# Mutating a minibinder against a cyclic nucleotide-binding domain protein

The target is a bacterial cyclic nucleotide-binding domain-containing protein.

Target sequence: MAKIDVSSLSDCFLFNDLDKKEIDVVASLFYEKKLAAGKTVFVEQMPGESLYLIKSGRVKISKLIAEGDEKILVTLNPEDVFGEIAILDGAPRSATARVEDDAVLLSIKKSDFEKLCAAKPKIALTIMRNIITVFSSRIRENNDEYKEMLMWSLSESS

Starting binder: SIKEKLIKILEKIPLKSLEDFDKYFEEAKKEGATLFQIYIYALAYAAKKDDEEGLEVILKAVEKLN

Modelled complex:
Amino acid sequence: MAKIDVSSLSDCFLFNDLDKKEIDVVASLFYEKKLAAGKTVFVEQMPGESLYLIKSGRVKISKLIAEGDEKILVTLNPEDVFGEIAILDGAPRSATARVEDDAVLLSIKKSDFEKLCAAKPKIALTIMRNIITVFSSRIRENNDEYKEMLMWSLSESS
Amino acid sequence: SIKEKLIKILEKIPLKSLEDFDKYFEEAKKEGATLFQIYIYALAYAAKKDDEEGLEVILKAVEKLN
């Protein structure tokens, strides 16, 4: 696997409580994707096969509403993770993700994350705890954009 | 669905203490929920209800995951 440089992501919440060796294990799972502004990362209702970490650029999360209009739920920034709910919960994509400006994304395939869970369960548990902790913290900070993203992401699960 | 089952449990067990969360957690596990589902649906429910007390309980439970 190609090694991806994650040194610019030193404050990324995803890596909290992981040491350098553990971060290298997770980084070995990343595939780099470069997308020009306006390109679509995924559309709602499609199967979720990867989660993404933003290395640079911004990503808009949206839902299709009446008459073909889209409602922007949130704009995500470098060091944010998205697409994780579908990969961890098995649900279809609950929203559409488009890059707002030229972006570099780091992706982990669902199959590779499942292999991480089997081979390095403590690392995988720490990553899941970090995601849960950020959700909790953002809800406590009364972040309406994040609450709305969470609500829309869960509305289609069954 | 797992979501519907967990929401019904949360309606019966308001999260006012870690003991309440443990009861919810064990019932949710009996329904086949994963760890991620258990925490995320509890967070979503508390957020929908603007339940600051419940959010604090869930955060304390998250701190104990390791």

Every structure and outcome here is a computer prediction, with nothing measured in a lab.

## Round 1: Q37F/A44K

In binder helix 3, Gln37 hydrogen-bonds to target Asp89, and Ala44 grazes target Leu150 and Leu154. Is Q37F/A44K predicted to help or hurt?

Result: Neither, so the start remains the parent sequence. Lys44 gains a salt bridge to target Glu84 and a hydrogen bond to Ser153, while Phe37 trades its hydrogen bond for packing. Gains and losses may cancel.

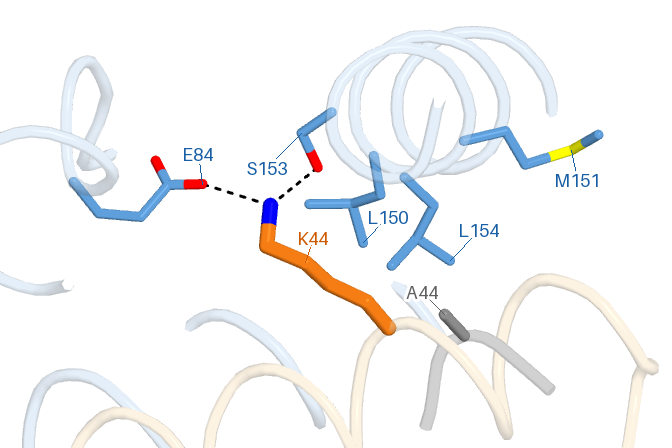
A44K near target Glu84 and Ser153, with the old side chain gray, the new orange and target residues blue. Dashes in these pictures mark polar contacts in a single prediction; the text counts only contacts that most of the models share.

## Round 2: K8E/Y41V/K48E

Binder Lys8, in helix 1, has no steady partner. In helix 3, Tyr41 hydrogen-bonds to target Asp89 and touches Leu154, while Lys48 brushes target Met151. Is K8E/Y41V/K48E predicted to bind more strongly, more weakly or the same?

Result: About the same. Val41 loses the tyrosine's contacts, perhaps offset by Glu48 settling against target Met151.

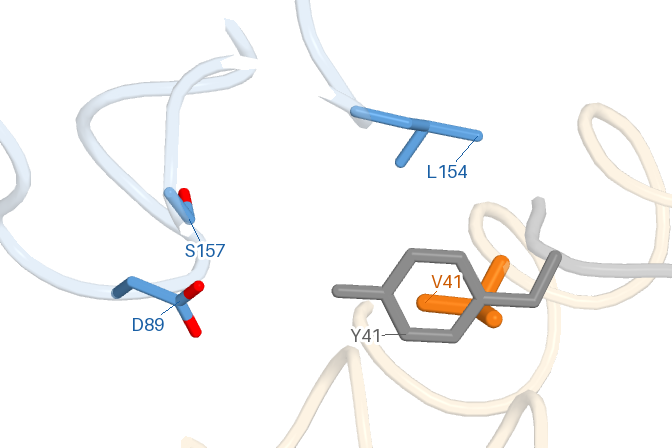
Y41V near target Asp89 and Leu154.

## Round 3: S1G/Y41V

Binder Tyr41 again becomes valine, and terminal Ser1, which lacks steady contacts, becomes glycine. Would S1G/Y41V be expected to outcompete the parent sequence?

Result: Plausibly not; they look evenly matched. Val41 only skims target Leu154, suggesting the tyrosine's hydrogen bond is dispensable here.

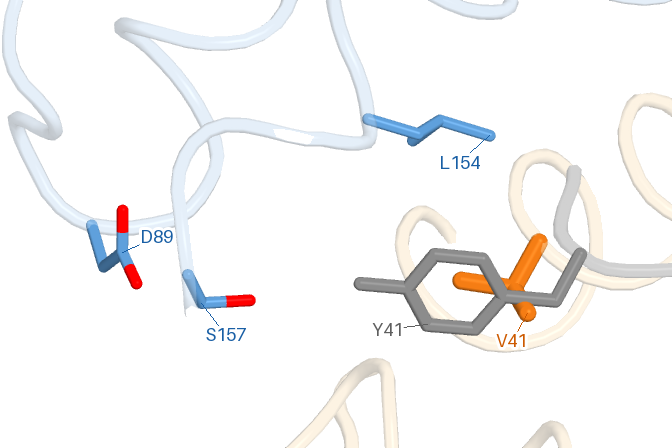
Y41V beside target Asp89, Leu154 and Ser157.

## Round 4: Q37N/E56I

Binder Gln37 hydrogen-bonds to target Asp89, and Glu56, in helix 4, forms a salt bridge with target Arg140. Is Q37N/E56I predicted to help or hurt?

Result: Neither. Both polar links disappear, so neither seems essential.

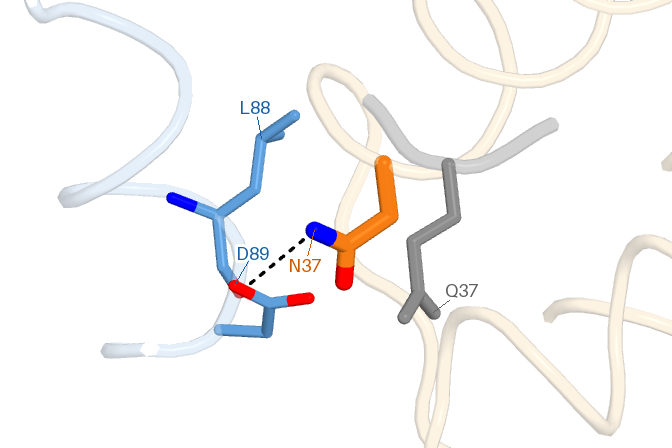
Q37N near target Leu88 and Asp89.

## Round 5: A44I/E56W

Binder Ala44 hardly reaches target Leu150 and Leu154, while Glu56 pairs with target Arg140. Which prediction fits A44I/E56W: stronger binder, weaker binder or no change?

Result: No change. Ile44 rests against both leucines, but Trp56 finds no steady partner. The added packing apparently brings little net benefit.

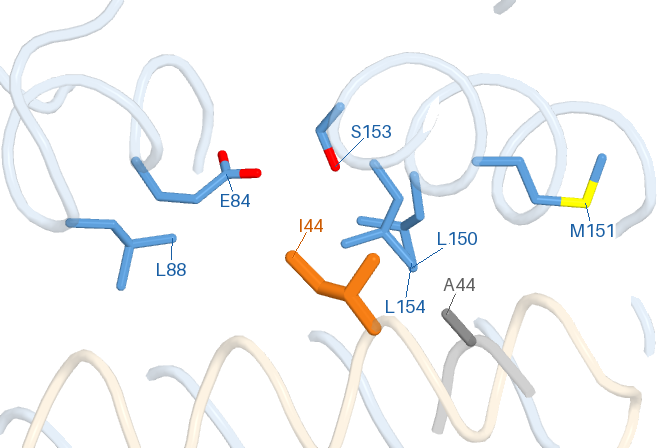
A44I near target Leu150 and Leu154.

## Round 6: L35I/A44K/K48Y

Along binder helix 3, Leu35 lightly touches target Leu125, Ala44 the two target leucines, and Lys48 target Met151. Would L35I/A44K/K48Y be expected to outcompete the parent sequence?

Result: Yes, plausibly, and all three mutations carry forward. Tyr48 lies against target Met151 and Leu154, Lys44 hydrogen-bonds to target Ser153, and Ile35 stays peripheral. An aromatic ring covering nonpolar side chains could explain the gain, though no variant isolates it.

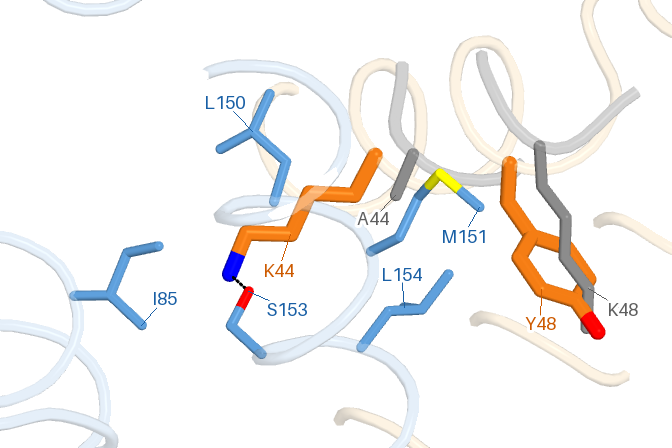
A44K/K48Y near target Met151, Ser153 and Leu154.

## Round 7: I7Q/Y41A

Binder Ile7, in helix 1, leans on target Leu154, and Tyr41 hydrogen-bonds to target Asp89. Is I7Q/Y41A predicted to help or hurt?

Result: It hurts. Both positions lose contact, and binder Lys3 releases the target backbone. Since valine at 41 is tolerated earlier, the cost may come from losing Ile7 or from alanine's smaller size.

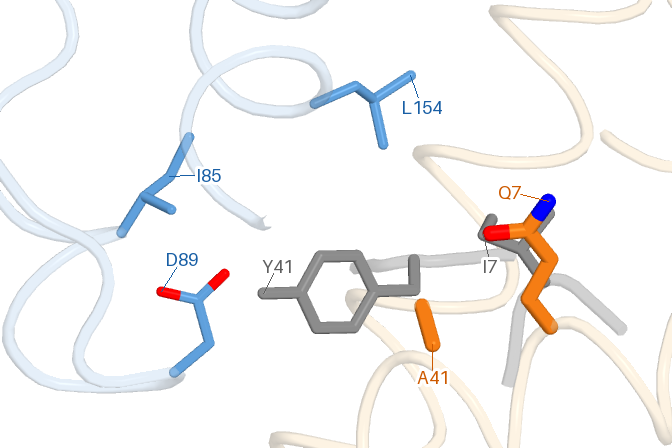
I7Q/Y41A near target Asp89 and Leu154.

## Round 8: K3L/F36K

Binder Lys3, in helix 1, hydrogen-bonds to the target backbone at Leu154 and Glu156. Phe36, in helix 3, nestles among target Leu88, Met128, Ile131 and Ile132. Is K3L/F36K a predicted stronger binder, a weaker one or neither?

Result: Much weaker, with no reliable bound arrangement. Placing a charge in a hydrophobic pocket is a likely cause, although losing Lys3 may contribute.

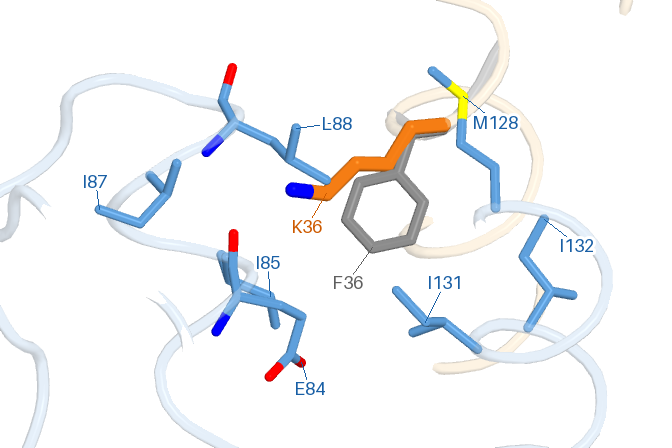
F36K overlaid on the earlier pose, near target Leu88, Met128 and Ile132.

## Round 9: S1A/L55I

Binder Ser1 has no steady partner, and Leu55, in helix 4, touches target Arg140. Would S1A/L55I be expected to outcompete the parent sequence?

Result: Plausibly not; they look level. Ile55 adds contact with target Ile139, and Ala1 brushes target Ser158, apparently too little to matter.

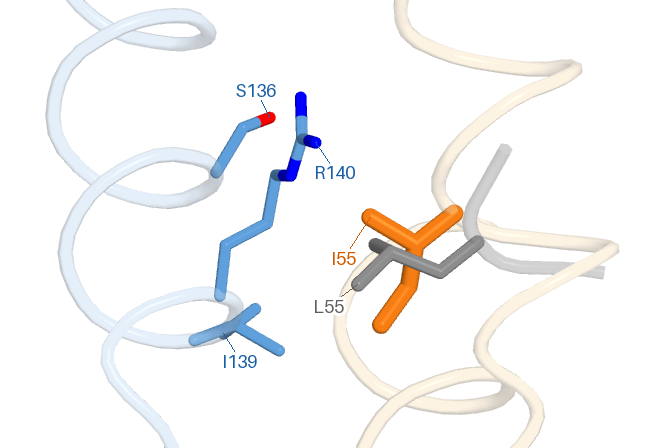
L55I near target Ile139 and Arg140.

## Round 10: K3R/I40M

Binder Lys3 holds the target backbone, while Ile40, in helix 3, meets target Ile132 and Phe135. Is K3R/I40M predicted to help or hurt?

Result: It helps, and both mutations are kept. Arg3 forms a salt bridge with target Asp89, and Met40 additionally reaches target Leu88. Longer reach at either position may be responsible.

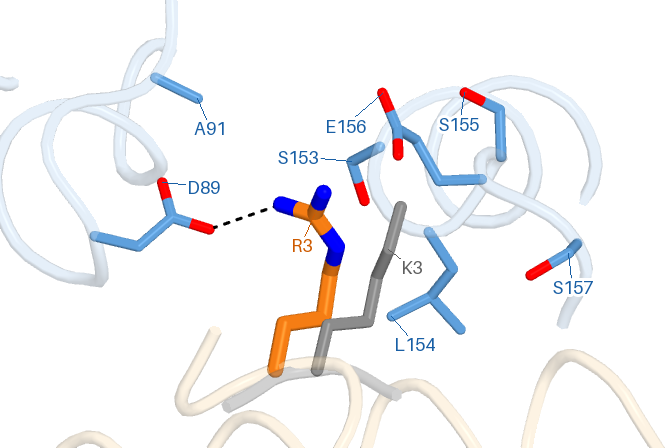
K3R near target Asp89, Leu154 and Glu156.

## Round 11: T34I/F36L

Binder Thr34, in the loop before helix 3, lacks steady contacts, while Phe36 occupies the target's hydrophobic pocket. Does T34I/F36L strengthen predicted binding, weaken it or leave it unchanged?

Result: It strengthens it, and both mutations join the parent sequence. Ile34 meets target Met128, and Leu36 stays in the pocket, now touching target Phe113. Wider nonpolar coverage or a better fit could explain this.

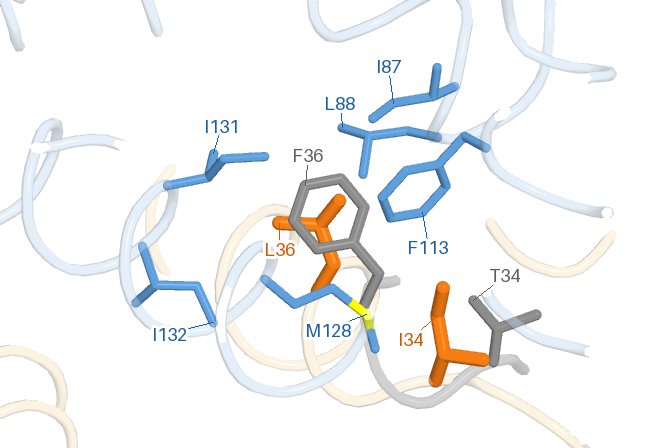
T34I/F36L near target Phe113 and Met128.

## Round 12: L36K/E63I

Binder Leu36 fills that pocket, and Glu63, in helix 4, forms a salt bridge with target Arg140. Would L36K/E63I be expected to outcompete the parent sequence?

Result: No, it would plausibly lose badly. No dependable complex emerges. As in round 8, burying lysine is probably costly, and the lost bridge may add to the damage.

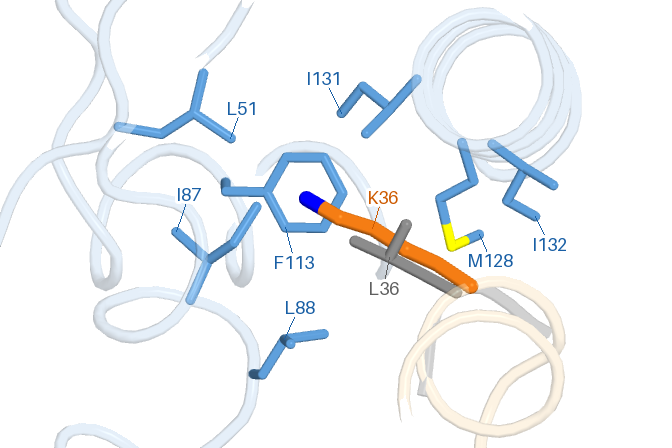
L36K overlaid on the earlier pose, near target Leu88, Phe113 and Met128.

## Round 13: Y45R/L55M

Binder Tyr45, in helix 3, rests on target Leu154, and Leu55 on target Ile139 and Lys147. Is Y45R/L55M predicted to help or hurt?

Result: It helps, and both carry forward. Arg45 still touches target Leu154, and Met55 target Ile139. The contacts do not explain the gain.

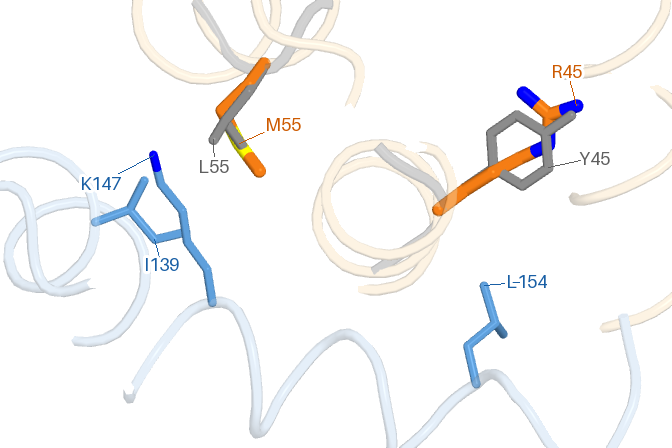
Y45R/L55M near target Ile139, Lys147 and Leu154.

## Round 14: V62L/E63D

In binder helix 4, Val62 contacts target Ile132 and Ser136, while Glu63 pairs with target Arg140. Which prediction fits V62L/E63D: stronger binder, weaker binder or no change?

Result: Much weaker binder. Leu62 exchanges target Ser136 for Arg129, and Asp63 loses the salt bridge. Aspartate may be too short, or leucine too bulky.

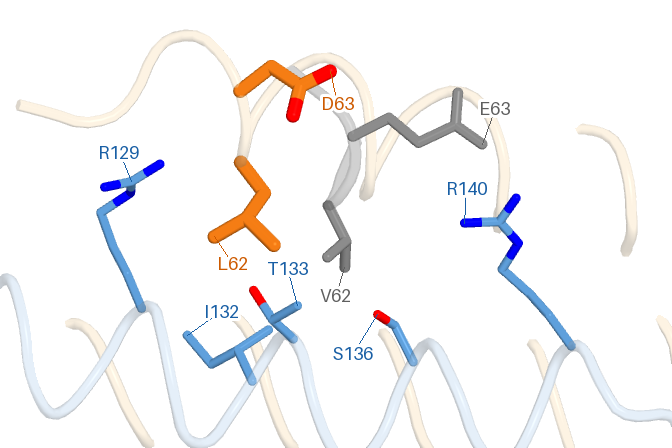
V62L/E63D near target Arg129, Ile132 and Arg140.

## Round 15: K44R/K60P

Binder Lys44 bonds with target Glu84 and Ser153, while Lys60, in helix 4, grazes target Arg140. Would K44R/K60P be expected to outcompete the parent sequence?

Result: No, it would plausibly fall far behind. The binder has no trustworthy placement. Proline lacks a backbone amide hydrogen and probably disrupts the helix, though arginine's effect cannot be separated.

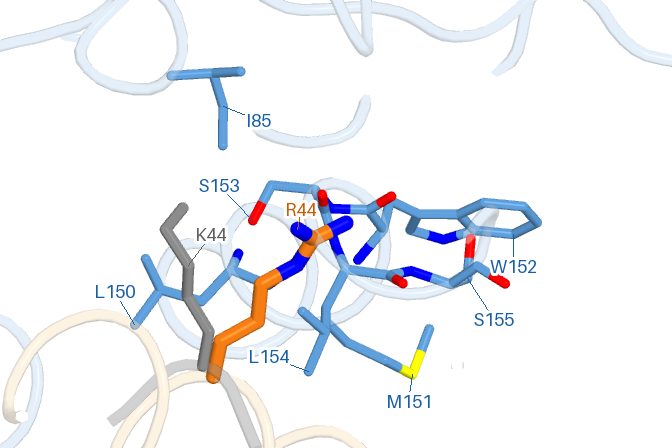
K44R overlaid on the earlier pose, near target Leu150, Ser153 and Leu154.

## Round 16: Q37L/E63L

Binder Gln37 now hydrogen-bonds to the backbone of target Leu88, and Glu63 pairs with target Arg140. Is Q37L/E63L predicted to help or hurt?

Result: It hurts greatly, leaving no convincing complex. Leucine's side chain can make neither bond. Position 37 tolerates earlier changes, so losing Glu63 is the likelier cause.

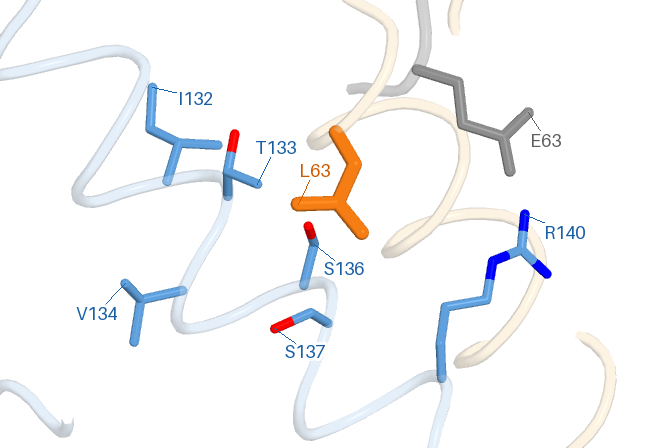
E63L overlaid on the earlier pose, near target Ser136 and Arg140.

## Round 17: I35M/L36R/K44L

Binder Ile35 touches target Leu125, Met128 and Ile132; Leu36 fills the pocket; Lys44 bonds with target Glu84 and Ser153. Is I35M/L36R/K44L predicted to bind more strongly, more weakly or the same?

Result: Far more weakly. The binder shifts: Met35 loses contact, Arg36 pairs with target Glu114, and Leu44 meets target Ile132 and Leu154. The new salt bridge apparently cannot replace the lost packing and bonds.

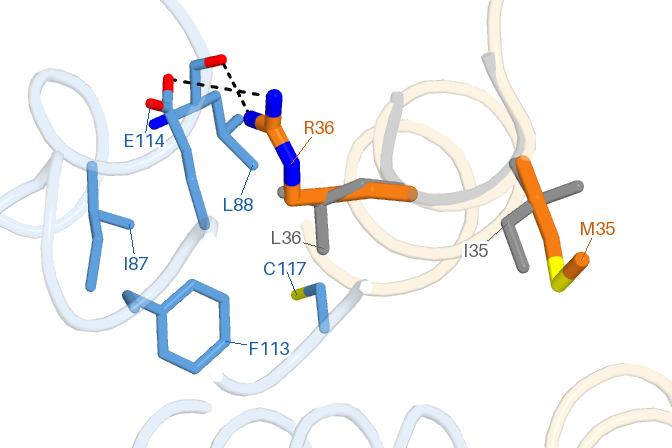
I35M/L36R near target Phe113 and Glu114, with the old binder overlaid on the new pose.

## Round 18: L59M/V62I/L65E

Along binder helix 4, Leu59 touches target Ser136 and Arg140, Val62 target Ile132 and Ser136, and Leu65 target Arg129 and Ile132. Would L59M/V62I/L65E be expected to outcompete the parent sequence?

Result: No, it would plausibly lose by a wide margin. Met59 keeps its partners, Ile62 loses target Ser136, and Glu65 pairs with target Arg129 but leaves Ile132. Packing may matter more here than charge pairing.

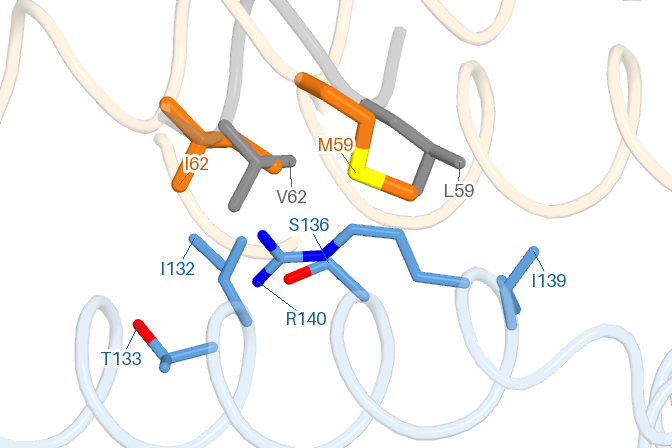
L59M/V62I near target Ile132, Ser136 and Arg140.

## Round 19: L43A/L65E

Binder Leu43, in helix 3, skims target Phe135, Ile139 and Leu150, while Leu65 rests on target Arg129 and Ile132. Is L43A/L65E predicted to help or hurt?

Result: It hurts greatly. The binder moves, bringing Ala43 to target Ile132 and Glu65 to target Leu125. L65E, shared with round 18, is suspect, though shrinking Leu43 might also loosen the binder's core.

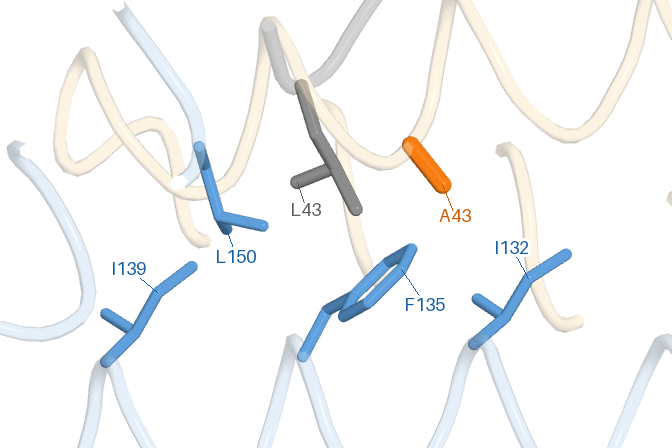
L43A near target Ile132, Phe135 and Ile139.

## The final design and what the target favors

The best design comes from round 13 and is predicted to bind far better than the start. It carries K3R/T34I/L35I/F36L/I40M/A44K/Y45R/K48Y/L55M.

Final sequence: SIREKLIKILEKIPLKSLEDFDKYFEEAKKEGAIILQIYMYALKRAAYKDDEEGMEVILKAVEKLN

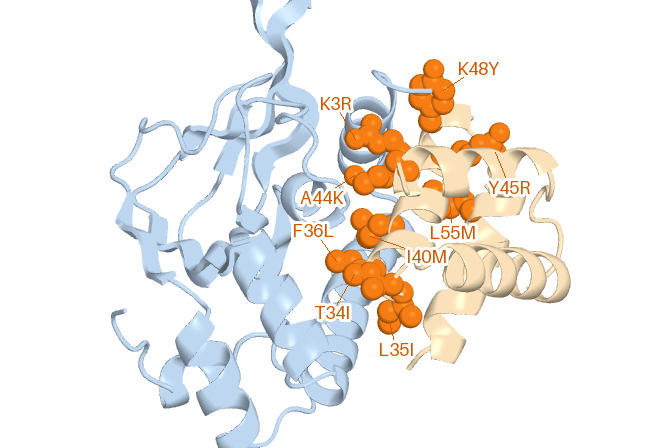
The final complex, with the target pale blue, the binder pale orange and mutated side chains as orange spheres.

The predictions favor nonpolar side chains at binder positions 34, 35, 36 and 40, covering the target patch around Leu88, Phe113, Met128, Ile132 and Phe135. Binder Ile7 and Tyr48 cover a second patch around target Leu154, while Val62 and Leu65 hold helix 4 against target Ile132. Around these patches, long charged side chains are favored: binder Arg3, Lys44 and Glu63 pair with target Asp89, Glu84 and Arg140, respectively.

The predictions argue against positive charge at binder position 36, replacing Glu63, glutamate at 65 and proline within helix 4. Because the mutations come in groups, each of these preferences remains an inference.